# Side-chain swaps in a nanobody against a Cro/Cl family regulator

The target is a Cro/Cl family transcriptional regulator from an Actinomycetota bacterium.

Target sequence: MNLAACVNGARRDESVARLRRALAIRAMAANGMSQQAIARELGVSQPAVSQALAASARVSGLDLELVLEAVSPVLKVVAEQRGFSDLAVFGSVARGEAGPESDVDLIVRPPSDAQIADMVSLAQIFSEIVGRHVDVISYGALKEGVDDDIRSEMVRL

Starting nanobody, numbered sequentially: QVQLVESGGGLVQAGGSLRLSCAASGSDFEVQPMGWYRQAPGKQREVVATSSDDGFTRYADSVKGRFTISRDNDKNTVDLQMNNLKPEDTADYYCRAAIRPPGRLPGYYWGQGTQVTVSS

Predicted complex (target, then binder):
């Protein structure tokens, strides 16, 4: 690695961090917090929250690998707060074949008392946060021998 | 820093065999799925084969029965044994892996590529 590569790596890290902050704020809003409540929680001004939310609206035009790197810890927190664990990505995103209109395919471990509505609700809030359609399945839906393709490609987040 | 290094490409006659190898260099990182992709001139890059760290594999239909992916988790290497090669297998072959560096989230890494040419 040369010094120019070090600079470019640092610039990438800064971009990911800024995007993650904006997506985390978008997750707070998607969970039903008002901008005033978000500002109070974060110790920032309400205009700063509004600016962050406006900036995150451009996610759909970004490199999906960058978006996933930024949003993954946010999605993990949202999932954990709802009792889900072991978040992973599969499908075209995991294979590096995702295009501009690709869905994001995720897999989770639901809590023992989860119902179908809980899975649907999780997929909806994930879609709001990511700004793209997100499909969510459970590990219990995978069948050995049938879903080996999914298991061969999935990336644990 | 993590790098993927491919080797094993070259020129071979149709019906022949080649073995590609890819190693993830570095220390204290977790390598999750590894795989081989190829890109022929004028075409889009396509998946050839993938292997998870716990033994699940996937192959493109065009290579099933001819190519075999294998990995060594101790060395963080993935190999592609290519048998009964055909001119349409001619392409640049790339290694790709999802790798989690220490204390960080996983990211996707690509090798520089190795050329395979199959002459008729």
């Amino acid at each position: 690695m040369n010094l120019a590569a070090c600079v470019n790596g640092a610039r990438r890290d800064e971009s990911v961090a800024r995007l993650r902050r904006a997506l985390a704020i978008r997750a707070m809003a998607a969970n039903g917090m008002s901008q005033q409540a978000i500002a109070r929680e974060l110790g920032v001004s309400q205009p700063a929250v509004s600016q962050a939310l406006a900036a995150s609206a451009r996610v759909s035009g970004l490199d999906l690998e960058l978006v996933l790197e930024a949003v993954s810890p946010v999605l993990k927190v949202v999932a954990e707060q709802r009792g889900f664990s072991d978040l992973a990505v599969f499908g075209s995103v995991a294979r590096g074949e995702a295009g501009p209109e690709s869905d994001v395919d995720l897999i989770v471990r639901p809590p023992s008392d989860a119902q179908i509505a809980d899975m649907v609700s999780l997929a909806q809030i994930f879609s709001e946060i990511v700004g793209r359609h997100v499909d969510v399945i459970s590990y219990g839906a995978l069948k050995e021998g049938v879903d080996d393709d999914i298991r061969s490609e999935m990336v644990r987040l | 820093q993590v790098q993927l290094v491919e080797s094993g490409g070259g020129l071979v006659q149709a019906g022949g065999s080649l073995r590609l190898s890819c190693a993830a260099s570095g220390s204290d990182f977790e390598v999750q799925p590894m795989g081989w992709y190829r890109q022929a001139p004028g075409k889009q890059r396509e998946v050839v084969a993938t292997s998870s760290d716990d033994g699940f594999t996937r192959y493109a239909d065009s290579v099933k029965g001819r190519f075999t992916i294998s990995r060594d988790n101790d060395k963080n290497t993935v190999d592609l044994q290519m048998n009964n090669l055909k001119p349409e297998d001619t392409a640049d072959y790339y290694c790709r892996a999802a790798i989690r560096p220490p204390g960080r989230l996983p990211g996707y890494y690509w090798g520089q590529g190795t050329q395979v040419t199959v002459s008729s």

All structures and effects here come from a prediction model rather than measurement, and real binding may differ.

## Phe56Ile and Tyr108Val

Against the starting design, our first reference, isoleucine in place of Phe56 with valine in place of Tyr108 is predicted to leave binding about unchanged. In CDR2, Ile56 still rests against the target's Asp148, Arg151 and Ser152. In CDR3, Tyr108 covers target Glu65, Ala94 and Val155, whereas valine only grazes Ala94 and Gly96. Gains elsewhere, including binder Leu105 against target Glu69, may compensate. The reference stays.

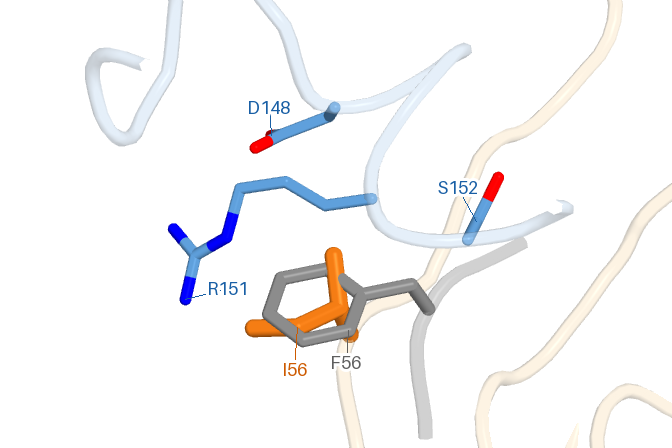
Phe56Ile beside target Asp148, Arg151 and Ser152, with the old side chain gray, the new one orange and target residues blue. Dashes in these pictures mark polar contacts in a single prediction; the discussion ignores those that don't recur across predictions.

## Phe56Leu

Swapped into the reference, leucine in place of Phe56 impairs predicted binding. The mutant cannot be placed reliably on the target, so contacts don't explain why it fares worse than the isoleucine-containing pair.

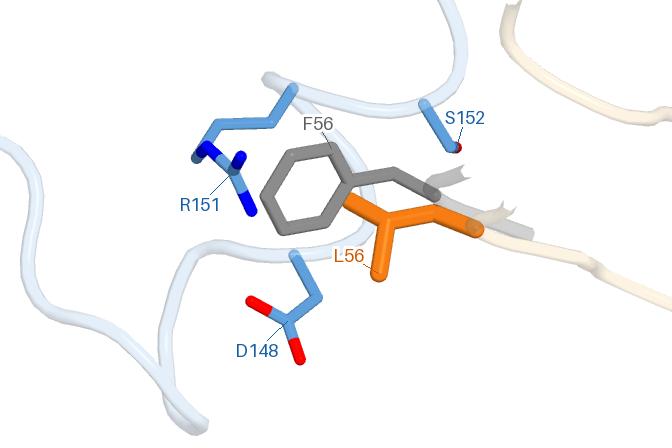
Phe56Leu beside target Asp148, Arg151 and Ser152.

## Thr50Ile and Phe56Trp

With isoleucine in place of Thr50 and tryptophan in place of Phe56, the interface is expected to bind much as before. Tryptophan keeps phenylalanine's partners, but Ile50 lacks the hydroxyl that hydrogen-bonds to target Ser152. The binder shifts: its Pro33 leaves target Glu153 through Val155, while its Asp54 gains a salt bridge to target Arg151. It looks like an even trade, and neither swap is kept.

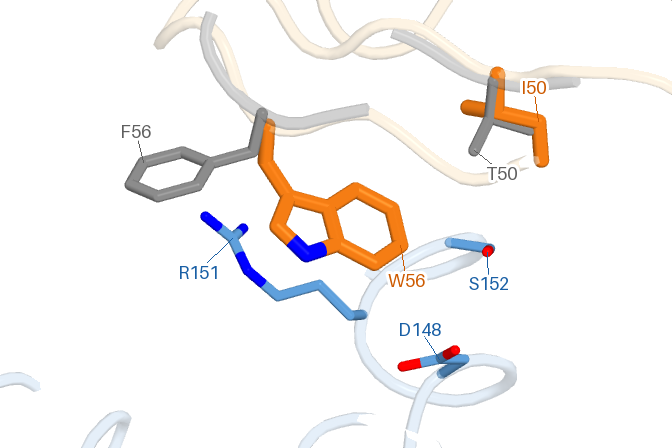
Thr50Ile and Phe56Trp near target Asp148, Arg151 and Ser152, with the old binder overlaid on the new pose.

## Tyr108Phe

If I had to sum up the prediction for phenylalanine in place of Tyr108 in a word, it'd be better. The ring still lies against target Glu65, Ala94 and Val155. My reading is that this largely nonpolar spot suits a ring with no hydroxyl to pull out of water. This mutant becomes the reference.

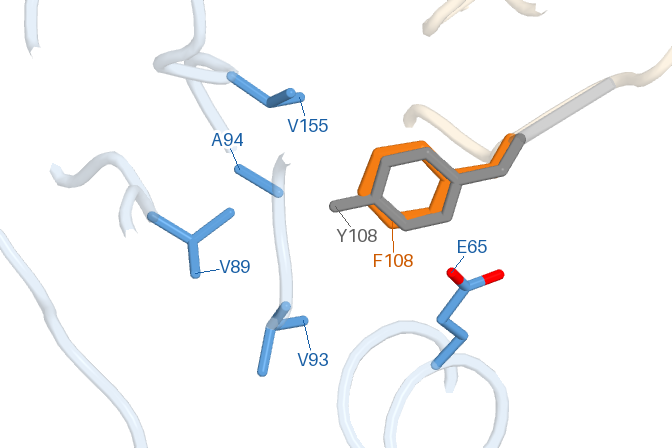
Tyr108Phe among target Glu65, Val89, Val93, Ala94 and Val155.

## Phe56His

Compared with the reference, histidine in place of Phe56 is predicted to give about the same binding. The smaller, more polar ring meets the same target residues, Asp148, Arg151 and Ser152, suggesting that this polar patch doesn't require a greasy partner. Phe56 stays.

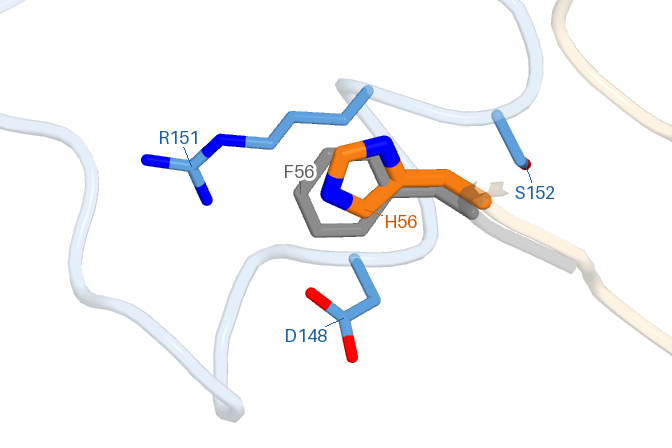
Phe56His beside target Asp148, Arg151 and Ser152.

## Ser52Gly

Putting glycine in place of Ser52 weakens modelled binding. This CDR2 serine nestles against target Ser152, while glycine makes a backbone-to-backbone hydrogen bond there instead. Lost packing and a floppier loop may outweigh that bond, and the swap is dropped.

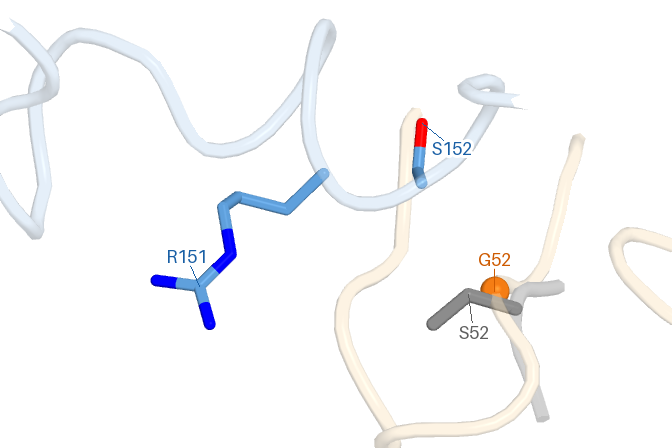
Ser52Gly beside target Arg151 and Ser152.

## Ser51Tyr

For the mutant with tyrosine in place of Ser51, computed binding is hardly different. Either residue only brushes target Ser152, so the added ring apparently finds nothing to grip. The reference is unchanged.

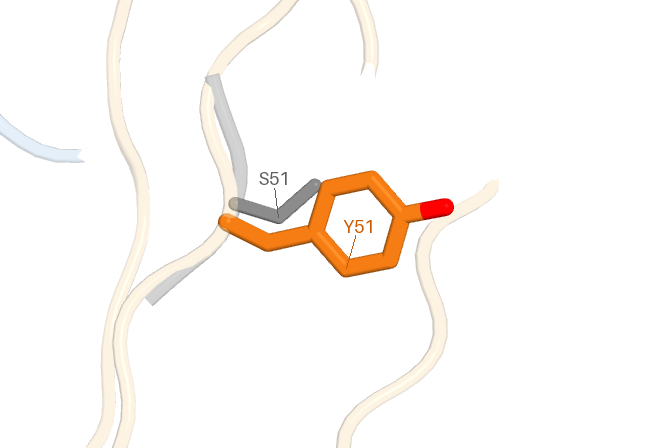
Ser51Tyr, with no target residue close enough to draw.

## Ser52Gly and Phe56Tyr

In a word, the prediction for glycine in place of Ser52 plus tyrosine in place of Phe56 is worse. Tyr56 keeps the old ring's contacts and adds a hydrogen bond to target Glu144, but Gly52 again trades packing for a backbone bond, and binder Arg104 loses its salt bridge to target Asp13. I suspect the glycine, since it also hurts alone. Neither is kept.

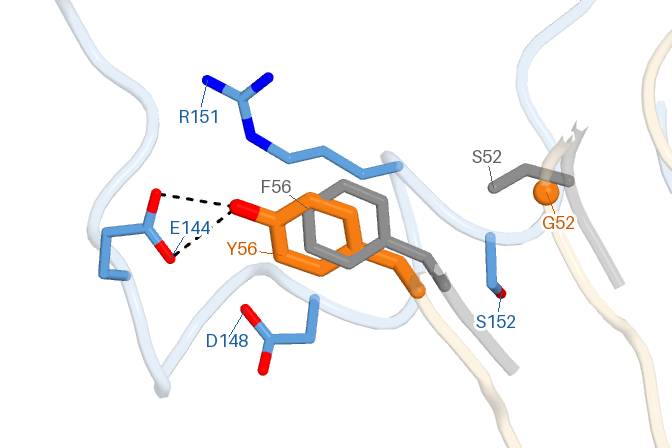
Ser52Gly and Phe56Tyr near target Glu144, Asp148, Arg151 and Ser152.

## Arg100Lys and Phe108Leu

Against the reference, lysine in place of Arg100 with leucine in place of Phe108 is predicted to make a poorer binder. In CDR3, Arg100 hydrogen-bonds to the backbone of target Arg156 and Leu157; lysine keeps the charge but merely leans on Leu157. Leu108 leaves the ring's patch for target Arg95, and the pose shifts. Either swap could be responsible, and both are discarded.

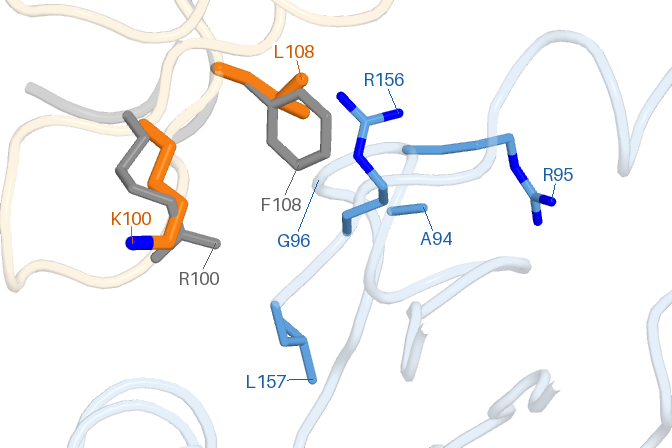
Arg100Lys and Phe108Leu near target Ala94, Arg95, Arg156 and Leu157, with the old binder overlaid on the new pose.

## Phe56His and Gly107Arg

Introduced together, histidine in place of Phe56 and arginine in place of Gly107 boost predicted binding. Gly107 has no lasting target contact, whereas arginine forms salt bridges with target Asp13 and Glu69, despite nearby target Arg12. Binder Arg104 gives up its own bridge to Asp13. Since His56 alone is neutral in this background, the arginine probably drives the gain. Both enter the reference.

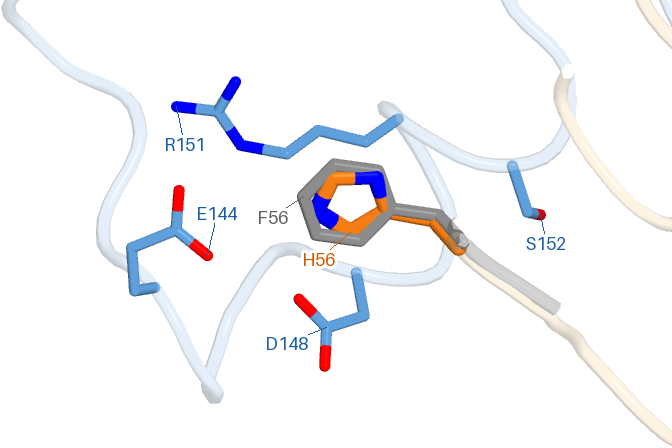
Phe56His near target Glu144, Asp148, Arg151 and Ser152.

## Leu105Asn

With asparagine in place of Leu105, the interface is expected to bind better. Both side chains sit against target Pro73, so the benefit may be indirect, through CDR3 settling differently. Binder Arg96 gains a hydrogen bond to the backbone of target Val93, and binder Arg104 takes the bridge to target Asp13 back from Arg107. This is the new reference.

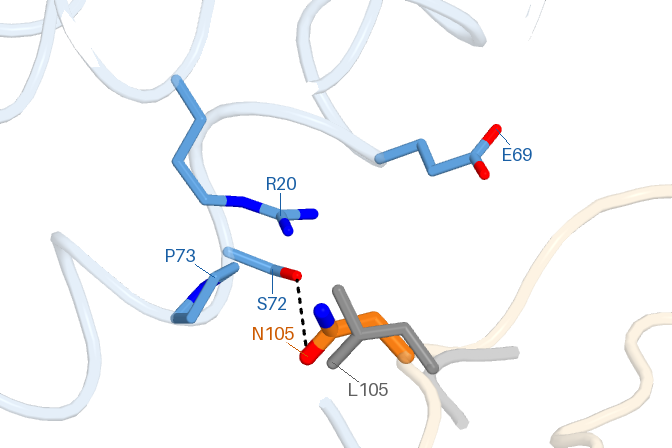
Leu105Asn near target Arg20, Glu69, Ser72 and Pro73.

## Phe108Tyr

My one-word summary of the prediction for tyrosine in place of Phe108 is worse. The ring keeps target Glu65, Ala94 and Val155 but loses Val93, which phenylalanine touches in this reference. The restored hydroxyl gains no hydrogen bond to the target, again suggesting a cost with no return. Phe108 stays.

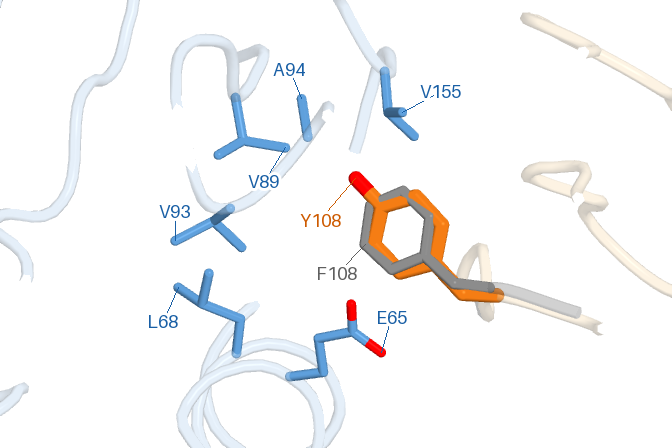
Phe108Tyr among target Glu65, Val93, Ala94 and Val155.

## Pro106Trp and Phe108Met

Relative to the reference, tryptophan in place of Pro106 with methionine in place of Phe108 is predicted to give a far poorer binder. Trp106 keeps proline's contacts with target Val155 and Leu157 and adds Leu68 and Ser72, while Met108 loses target Val93 and Ala94. Binder Arg100 loses its bonds to the target's C-terminal backbone, and binder Glu30 its salt bridge to target Arg156. Replacing a rigid proline and a flat ring together may distort the loop. Neither is kept.

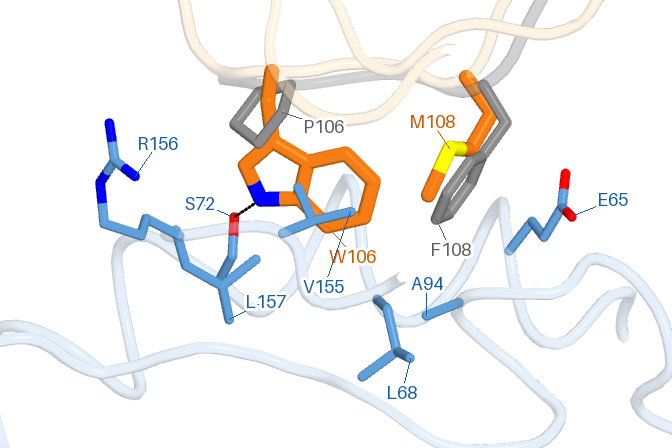
Pro106Trp and Phe108Met near target Glu65, Leu68, Ser72, Val155 and Leu157.

## Gln32Glu and Arg107Asp

Swapped into the reference, glutamate in place of Gln32 and aspartate in place of Arg107 severely impair modelled binding. In CDR1, Glu32 retains the hydrogen bond to target Arg156's backbone but stops packing against it and Val155. Asp107 puts a negative charge beside target Glu69, and binder Arg104 loses its bridge to target Asp13. Repulsion is a plausible cause, though the swaps aren't separated. Both are dropped.

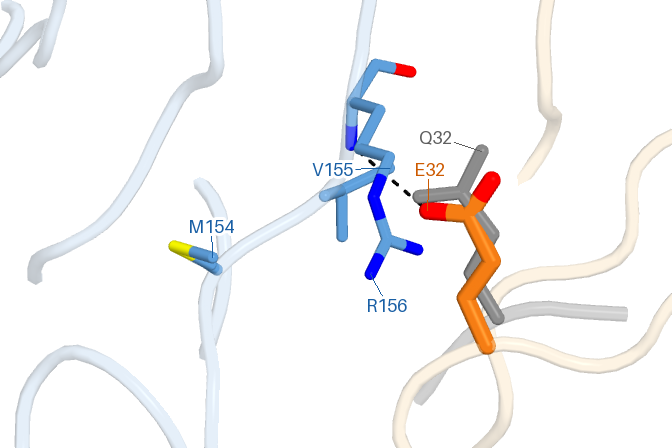
Gln32Glu beside target Met154, Val155 and Arg156.

## Ser52Asn and Arg58Asn

For the mutant with asparagine in place of both Ser52 and Arg58, the interface is predicted to bind better. Asn52 stays against target Ser152 and adds hydrogen bonds to the backbone of Arg151 and Met154. Asn58, also in CDR2, gives up salt bridges to target Asp149 and Glu153, but still touches Asp149 and removes a positive charge near target Arg95. The new bonds, the eased repulsion or both could explain the gain. The pair is carried forward.

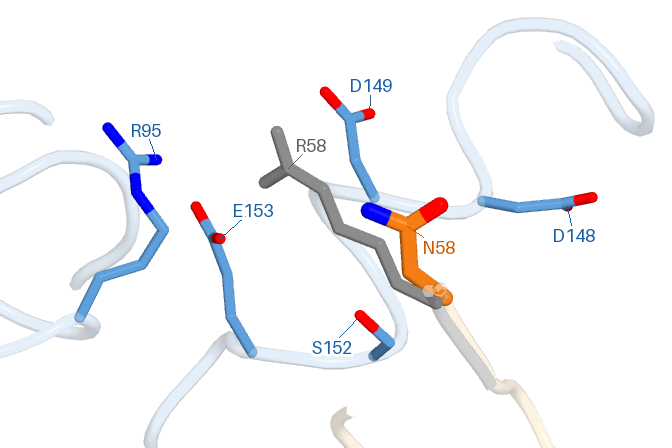
Arg58Asn near target Arg95, Asp149 and Glu153.

## Arg100Glu and Phe108Asp

Summed up briefly, the prediction for glutamate in place of Arg100 with aspartate in place of Phe108 is far worse. Glu100 loses arginine's hold on the target's C-terminal backbone. Asp108 replaces ring packing with a negative charge beside target Glu65, whose salt bridge to binder Arg96 also disappears. Acids seem ill suited to these surroundings, though their shares of the damage are unknown. The reference stands.

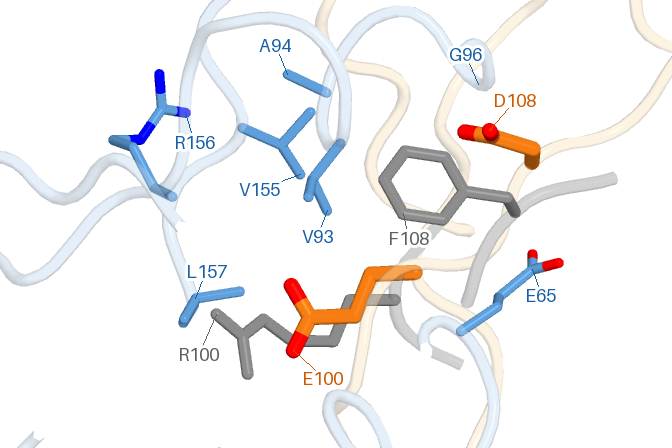
Arg100Glu and Phe108Asp near target Glu65, Ala94, Val155, Arg156 and Leu157.

## What the predictions favor

The best design carries Ser52Asn, Phe56His, Arg58Asn, Leu105Asn, Gly107Arg and Tyr108Phe. Its interface is modelled with confidence, and it is predicted to bind far better than the start.

Final sequence: QVQLVESGGGLVQAGGSLRLSCAASGSDFEVQPMGWYRQAPGKQREVVATSNDDGHTNYADSVKGRFTISRDNDKNTVDLQMNNLKPEDTADYYCRAAIRPPGRNPRFYWGQGTQVTVSS

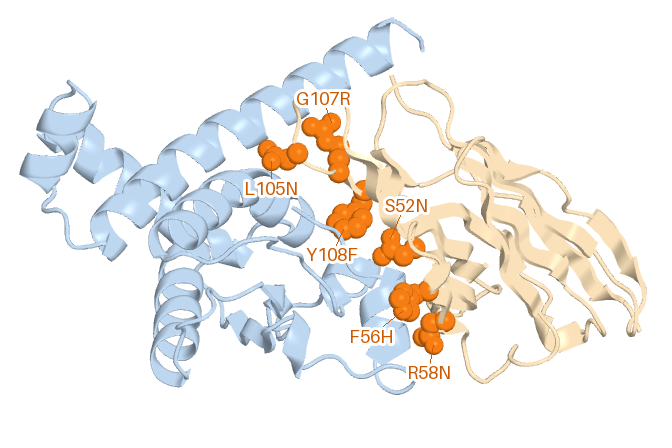
The final complex, with the target pale blue, the binder pale orange and changed side chains as orange spheres.

In the binder's CDR3, the predictions favor phenylalanine at 108 against target Ala94 and Val155, arginine at 107 facing target Asp13 and Glu69, and asparagine over leucine at 105. Binder Arg100 and Pro106 look worth keeping for their hold on the target's C-terminus, although neither is tested alone.

In CDR2, they favor asparagines at 52 and 58 as a pair, with the first bonding to the target's backbone. Position 56 accepts phenylalanine or histidine about equally.

They argue against glycine at binder position 52, leucine at 56 and tyrosine at 108. The largest predicted losses come from pairs that replace Pro106 and Phe108 together, or that bring an acidic side chain up to the target's Glu65 or Glu69.